# Shaping a minibinder against YbeY

The starting design is a 71-residue minibinder, modelled with an extended loop and its first helix lying against endoribonuclease YbeY from Candidatus Yanofskybacteria. Nothing here has been made or tested: structures and outcomes alike are predictions.

Target: MLDLTFNNLTADKKYGIGFFKKTIGAAIKEAGLRSAGVELSINLVGEGRIRSLNKKYRGKNKTTDVLSFPLQEKLDAKALKGGILSLGDIFLSLPVAKKYAARQGVGLDYEVSFLTVHGFLHLLGYDHEKSSLEKQKMFSLQDKILNKLDF

Starting binder: QPEPEFVSEAIDAHLYRAVKFFAVKNGISEREFSEFWDFVMEKAGTPEAKYWISIDEELIRALYEEFKRSR

Computed backbone of the complex, before any changes:
Amino acid sequence: MLDLTFNNLTADKKYGIGFFKKTIGAAIKEAGLRSAGVELSINLVGEGRIRSLNKKYRGKNKTTDVLSFPLQEKLDAKALKGGILSLGDIFLSLPVAKKYAARQGVGLDYEVSFLTVHGFLHLLGYDHEKSSLEKQKMFSLQDKILNKLDF
Amino acid sequence: QPEPEFVSEAIDAHLYRAVKFFAVKNGISEREFSEFWDFVMEKAGTPEAKYWISIDEELIRALYEEFKRSR
């Protein structure tokens, strides 16, 4: 079961809750969470709001593409067996996603899904600061999830 | 107050995606991809990486040529 709260705080209404339910649903399946209840929020914001969040919570006065705020410090196997996982919040900057999609020659739907999956894996406690191997494991899973989605 | 553990992880994820696309496009073996990825991560840790504004094929090709010279 997925309980997704969706807030669009931008003027661009292209993406609705259905788009993100598909993306998160694929991520839940590939991450092996199908038997758990999962809840999280996804919040679309502009460059200014995400810069403010980045400054306040990360100490960086720079815009960014996605920020994740986990409610769980660690997800262990016991937390993943059943019940409801309250994962936290994802903030995604739609203007930044548009910029990166154009620069990298990829479709906007792909980039928005890419950033959503990236933020979701952070909520699950994937941590790529530790080693090159841990980065590769996270990004390989991210790649697998995105390959299950139609673009 | 603790420093945030995550600088935007999207830059590293975008680097991985770009390096992976480059490797597939150019027929680079899995072994060489792994060595090149380690090289890219080493370079991403240097002060010069703050000037990597665009993660595009031009950047990855330049890094690959540097990687090949360093072998």

The binder's N-terminal loop passes the target's Thr64, Asp65 and His118, while its first helix rests on the target's Phe114 and Phe139. Trp37, in the binder's second helix, also meets Phe139, and a later loop reaches target Gln104. This design begins as the current lead.

## 1. Binder positions 5 and 6

What happens with p.Glu5His and p.Phe6Thr in the N-terminal loop? The candidate scores below the current lead and has no reliable placement. Glu5 has no steady partner in the lead, but Phe6 rests against target His122, so losing its ring may contribute.

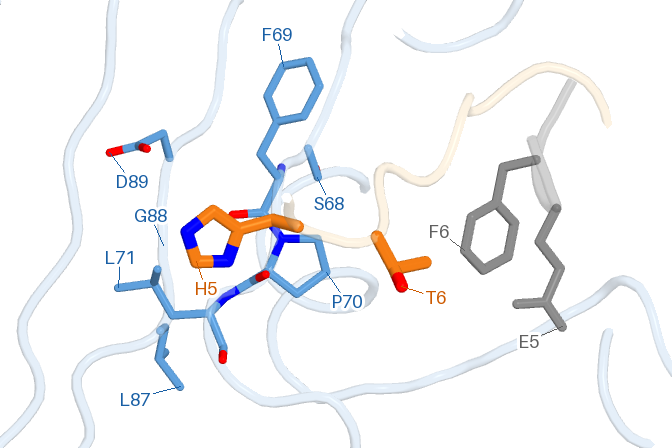
The p.Phe6Thr and p.Glu5His variant is overlaid on the earlier pose near target Phe69, Pro70 and Leu71, with old side chains gray, new ones orange and target residues blue. In every panel, a dashed line is a polar contact in that particular model; a bond that most other predictions lack is treated as absent in the text.

## 2. Binder position 9

Does p.Glu9Gln matter? The modelled interface is about as good as before, and the current lead stays. This loop residue trades the target's His122 and His128 for Thr64, Val66 and Leu67, with backbone hydrogen bonds to Asp65 and His118. Its charge appears dispensable at this stage.

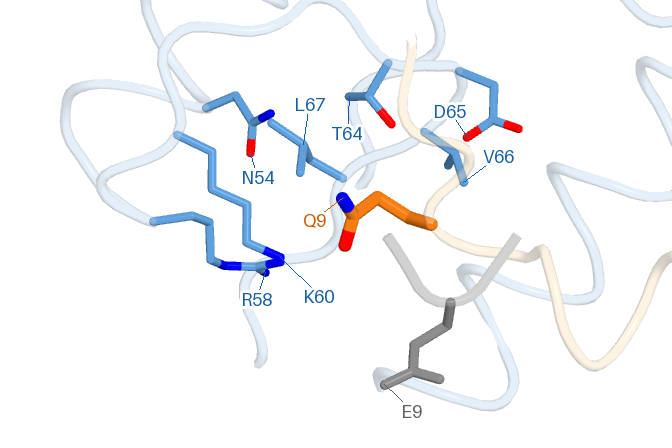
The p.Glu9Gln mutation is shown with target Thr64, Asp65, Val66 and Leu67.

## 3. Binder positions 8 and 13

How about p.Ser8Leu with p.Ala13His? Together they are predicted to destabilize the complex severely, leaving its arrangement uncertain. Leucine lacks the hydroxyl with which the loop's Ser8 can hydrogen-bond to target Thr64 and Asp65. Histidine may also be too bulky where helical Ala13 meets target Phe114 and Phe139.

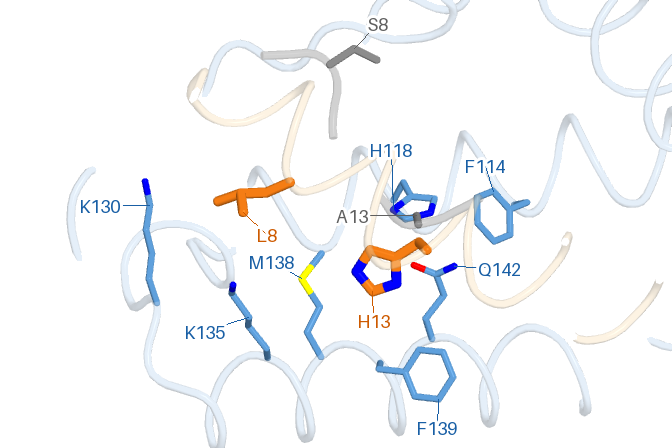
Mutations p.Ala13His and p.Ser8Leu appear with target Phe114, His118 and Phe139.

## 4. Binder positions 12 and 14

What follows from p.Asp12Ala and p.His14Glu in the first helix? The modelled interface deteriorates sharply, and no dependable pose emerges. Alanine cannot keep Asp12's salt bridge to target Lys135. His14 lies against target Tyr100 and Phe114 and hydrogen-bonds to Glu111, which a glutamate would probably repel.

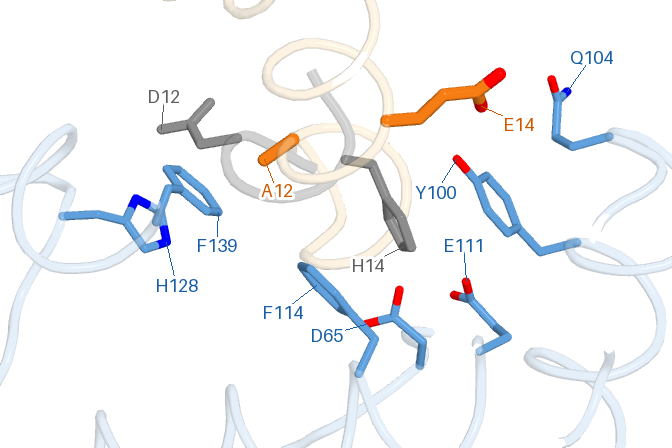
Target Tyr100, Glu111, Phe114 and Phe139 accompany p.His14Glu and p.Asp12Ala.

## 5. Binder positions 17 and 20

Further along that helix, what do p.Arg17Tyr and p.Lys20Asp do? They are predicted to diminish binding, with the binder's placement unresolved. Tyrosine cannot reproduce Arg17's salt bridge to target Glu111, and Asp20 puts an acid where lysine grazes target Asp143. Neither effect is isolated.

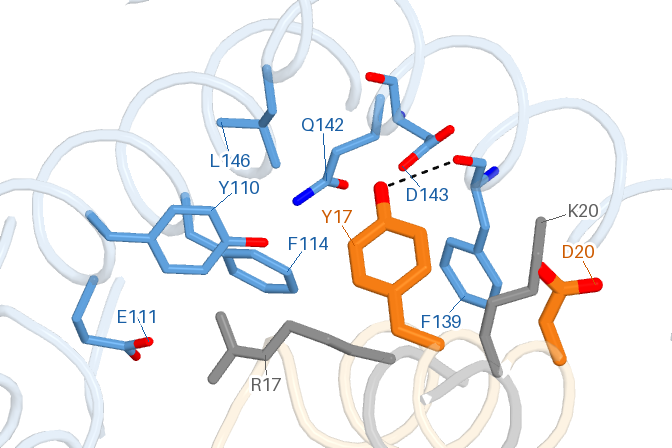
Mutations p.Arg17Tyr and p.Lys20Asp are drawn with target Glu111, Phe114 and Asp143.

## 6. Binder positions 11 and 16

How do p.Ile11Leu and p.Tyr16Trp fare in the same helix? The modelled interface improves, and this candidate becomes the current lead. Position 11 has no steady target partner before or after. Trp16 keeps tyrosine's contact with target Phe139, plausibly covering more surface with its larger ring, though the mutations share the credit.

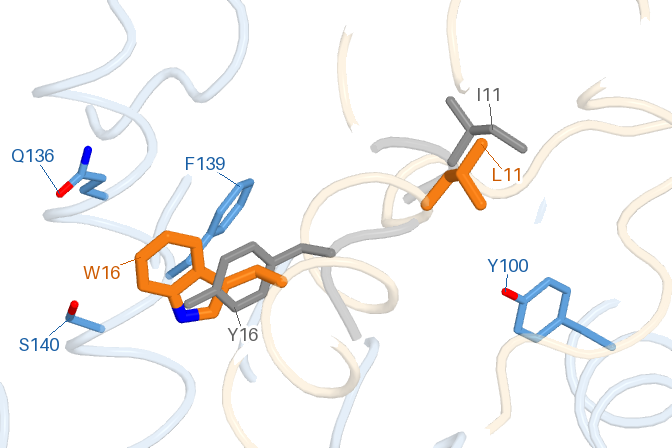
Mutations p.Tyr16Trp and p.Ile11Leu appear with target Tyr100, Gln136, Phe139 and Ser140.

## 7. Binder positions 7 and 54

What comes of two loop mutations, p.Val7Glu and p.Ser54Pro? They are predicted to boost binding, and both are carried forward. Val7 only brushes target Thr64, whereas Glu7 lies along Lys62 and makes backbone hydrogen bonds with Thr63 and Thr64. Pro54 exchanges serine's hydrogen bond to the backbone of target Arg103 for contact with Gln104. Either loop may be better seated.

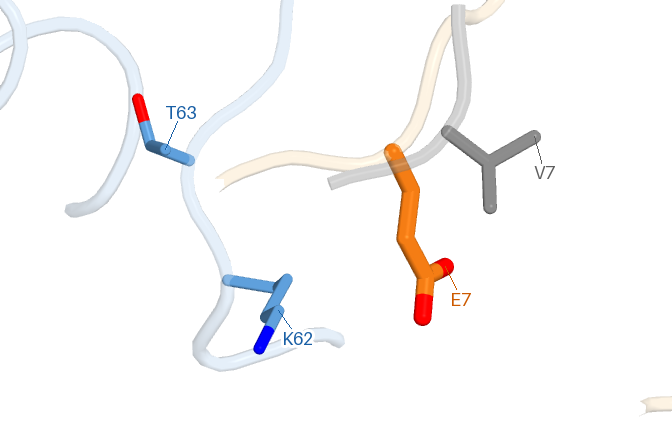
The p.Val7Glu mutation is shown beside target Lys62 and Thr63.

## 8. Binder positions 9 and 13

What about p.Glu9Asp alongside p.Ala13Leu? The candidate scores far below the current lead, without a trustworthy pose. The shorter aspartate may not reach target Val66 and Leu67 as Glu9 does. Leucine, like histidine earlier, may crowd target Phe114 and Phe139, although neither replacement of Ala13 is tried alone.

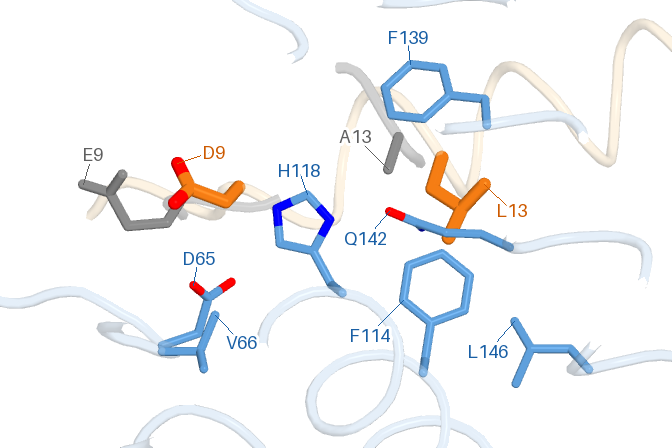
Mutations p.Glu9Asp and p.Ala13Leu are drawn with target Val66, Phe114 and Phe139.

## 9. Binder position 37

What does p.Trp37Phe do in the second helix? It is predicted to stabilize the complex and joins the current lead. The smaller ring still meets target Phe139, perhaps letting its neighbours settle closer: binder Trp16 now reaches target Ser140, binder Met41 reaches Lys135, and binder Asp12 hydrogen-bonds to His128.

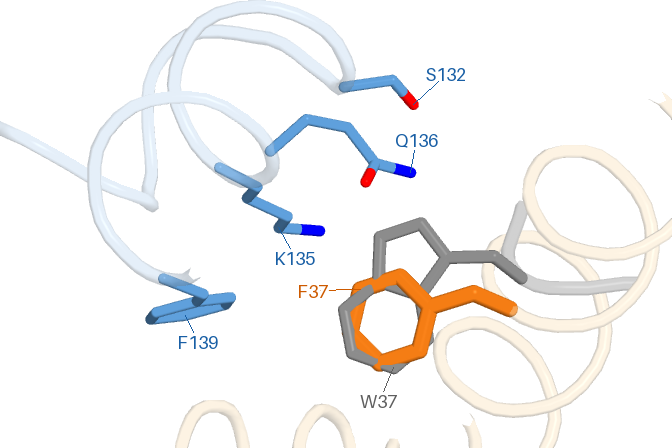
Target Ser132, Lys135, Gln136 and Phe139 are shown around p.Trp37Phe.

## 10. Binder positions 16 and 55

Where do p.Trp16Gln and p.Ile55Gln take the design? The modelled interface deteriorates greatly. Trp16 engages target Gln136, Phe139, Ser140 and Asp143, but glutamine keeps only Phe139, suggesting that a broad ring matters. In the later loop, position 55 trades its backbone hydrogen bond with target Gln104 for contact with Arg103.

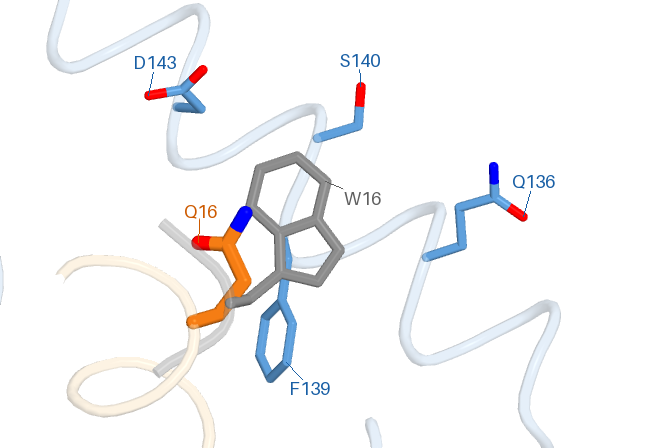
The p.Trp16Gln mutation appears with target Gln136, Phe139, Ser140 and Asp143.

## 11. Binder positions 6 and 9

What if p.Phe6Pro accompanies p.Glu9Gln? The pair is predicted to diminish binding substantially. Phe6 by now touches target Thr63, Val96 and Tyr100, of which proline retains only Thr63. Gln9 keeps its backbone hydrogen bonds but loses target Thr64 and Leu67. Since glutamine alone was neutral in an earlier design, the missing ring is the likelier cause.

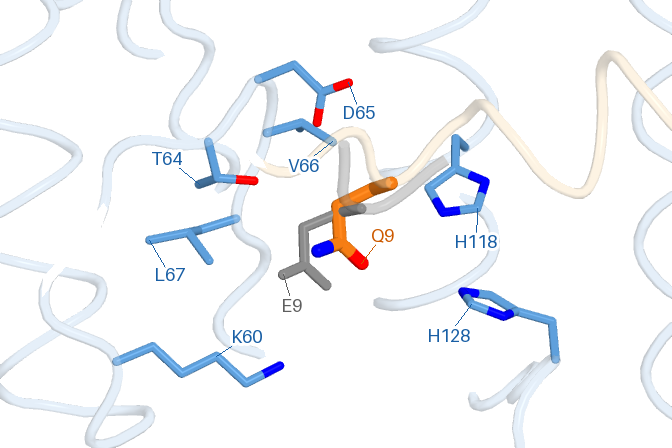
The p.Glu9Gln mutation is drawn with target Thr64, Val66, Leu67 and His118.

## 12. Binder position 55

How does p.Ile55Pro compare? This candidate scores below the current lead. The backbone hydrogen bond to target Gln104 survives, so local contacts do not explain the result. Proline's rigid ring may shift the binder, since distant links disappear, including binder Ala10 with target Phe114 and binder Asp12 with target His128.

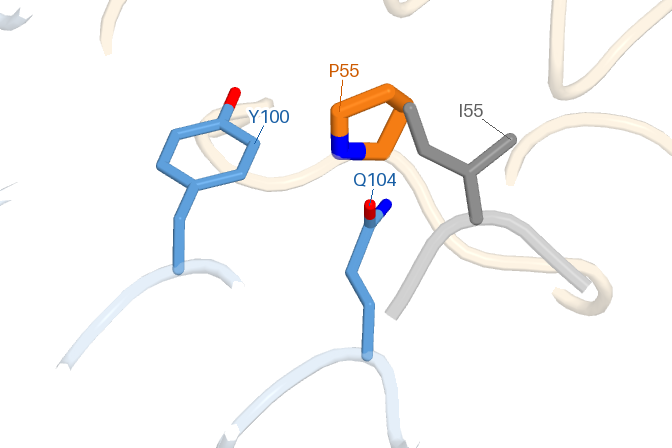
The p.Ile55Pro mutation sits beside target Tyr100 and Gln104.

## 13. Binder position 5

What is the effect of p.Glu5Tyr? It is predicted to destabilize the complex. Glu5 forms a salt bridge with target Lys99 in the current lead, while uncharged tyrosine merely skims Arg103. Binder Glu7 also loses its backbone hydrogen bonds to target Thr63 and Thr64, suggesting that the bridge helps anchor the loop.

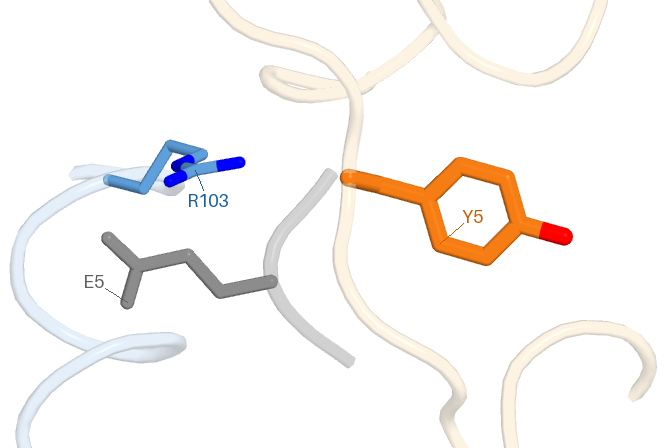
The p.Glu5Tyr mutation appears near target Arg103, with the old binder overlaid on the new pose.

## 14. Binder position 17

What does p.Arg17Pro do within the first helix? The modelled interface improves, giving a new lead. Arginine's links to target Tyr110, Leu146 and Asn147 vanish, as does its salt bridge, now with Asp143; proline only grazes Phe114 and Gln142. However, binder Ala13 gains a backbone hydrogen bond to target Gln142, and binder Trp16 settles against Gln136. Proline often disrupts helices, but here it may subtly reshape one to fit.

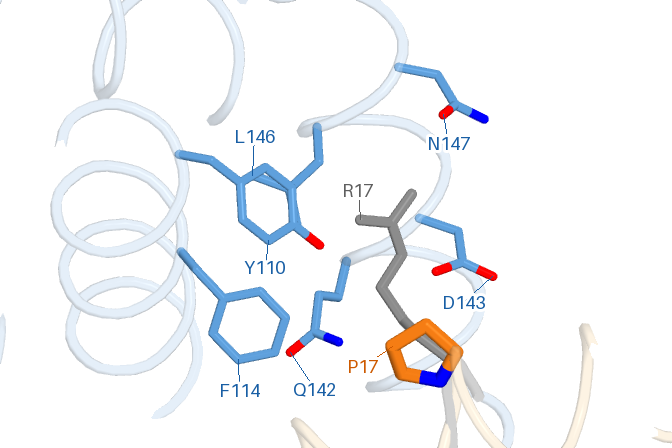
The p.Arg17Pro mutation is shown with target Tyr110, Phe114, Gln142 and Asp143.

## 15. Binder positions 9 and 17

How does a candidate with p.Glu9His and p.Pro17Ala fare? It scores below the current lead. His9 still meets target Thr64 and Asp65, but loses glutamate's salt bridge to Lys60 and its contacts with Val66 and Leu67. Ala17 just brushes target Phe114, and the two contacts that Ala13 and Trp16 gained with proline disappear. Either mutation could be responsible.

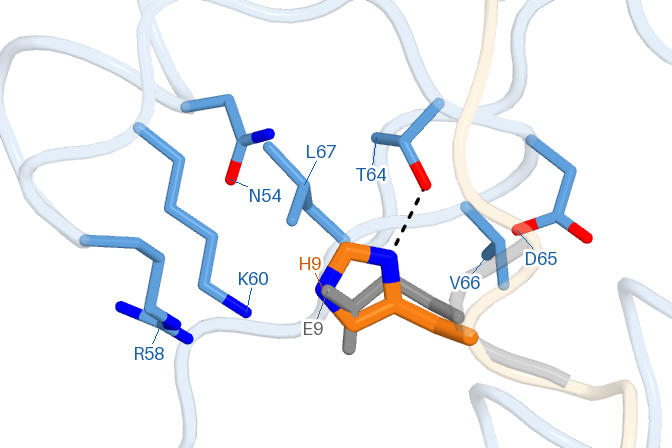
The p.Glu9His mutation appears with target Lys60, Thr64, Val66 and Leu67.

## 16. Binder positions 9 and 16

What results from p.Glu9Gln with p.Trp16Tyr? They are predicted to diminish binding, so the current lead stands. Gln9 still lies against target Thr64, Val66 and Leu67 but cannot form the Lys60 salt bridge. Tyr16 touches target Phe139, Ser140 and Asp143, yet loses Gln136 and the hydrogen bond to Asp143. Both losses may count.

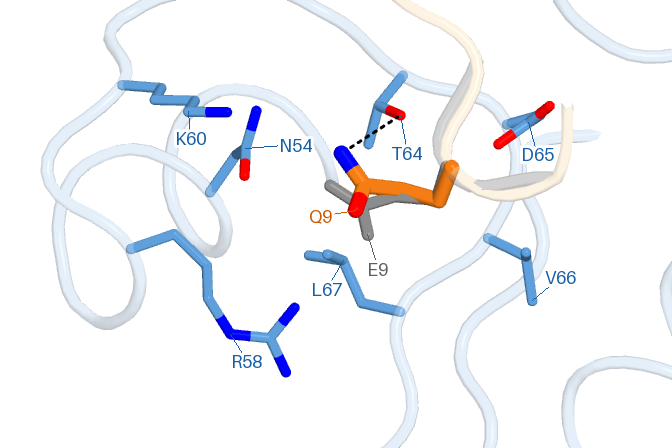
The p.Glu9Gln mutation is shown among target Lys60, Thr64, Asp65 and Leu67.

## What the predictions favor

The best design comes from candidate 14 and carries p.Val7Glu, p.Ile11Leu, p.Tyr16Trp, p.Arg17Pro, p.Trp37Phe and p.Ser54Pro. It scores far above the start, with a confidently modelled interface.

Final binder: QPEPEFESEALDAHLWPAVKFFAVKNGISEREFSEFFDFVMEKAGTPEAKYWIPIDEELIRALYEEFKRSR

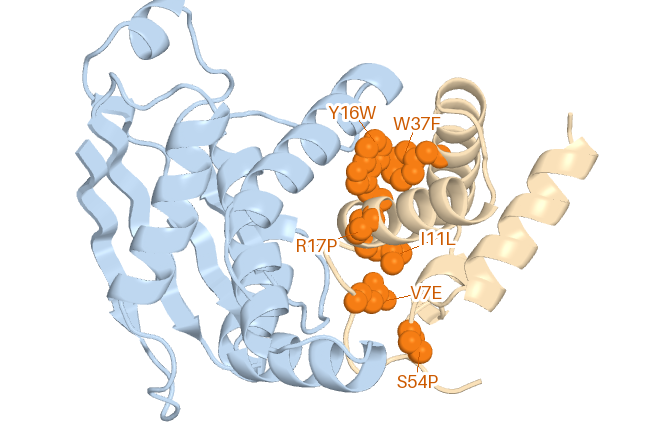
The whole final complex shows the target in pale blue, the binder in pale orange and side chains changed from the start as orange spheres.

In the binder's N-terminal loop, the predictions favor an acid at 5 facing target Lys99, an aromatic ring at 6 against Val96 and Tyr100, and backbone hydrogen bonds from position 7 to Thr63 and Thr64. Serine at 8 suits target Asp65, while glutamate at 9 reaches Lys60, Val66 and Leu67.

Around the target's Phe114 and Phe139, they favor a small binder residue at 13, tryptophan at 16, proline at 17 and phenylalanine over tryptophan at 37. Binder Asp12 and His14 supply hydrogen bonds to target His128 and Glu111, respectively, and binder Pro54 and Ile55 hold target Gln104.

Single mutations argue against tyrosine at 5 and proline at 55. Paired mutations, less conclusively, warn against bulk at 13, acids at 14 or 20, and losing the rings at 6 or 16.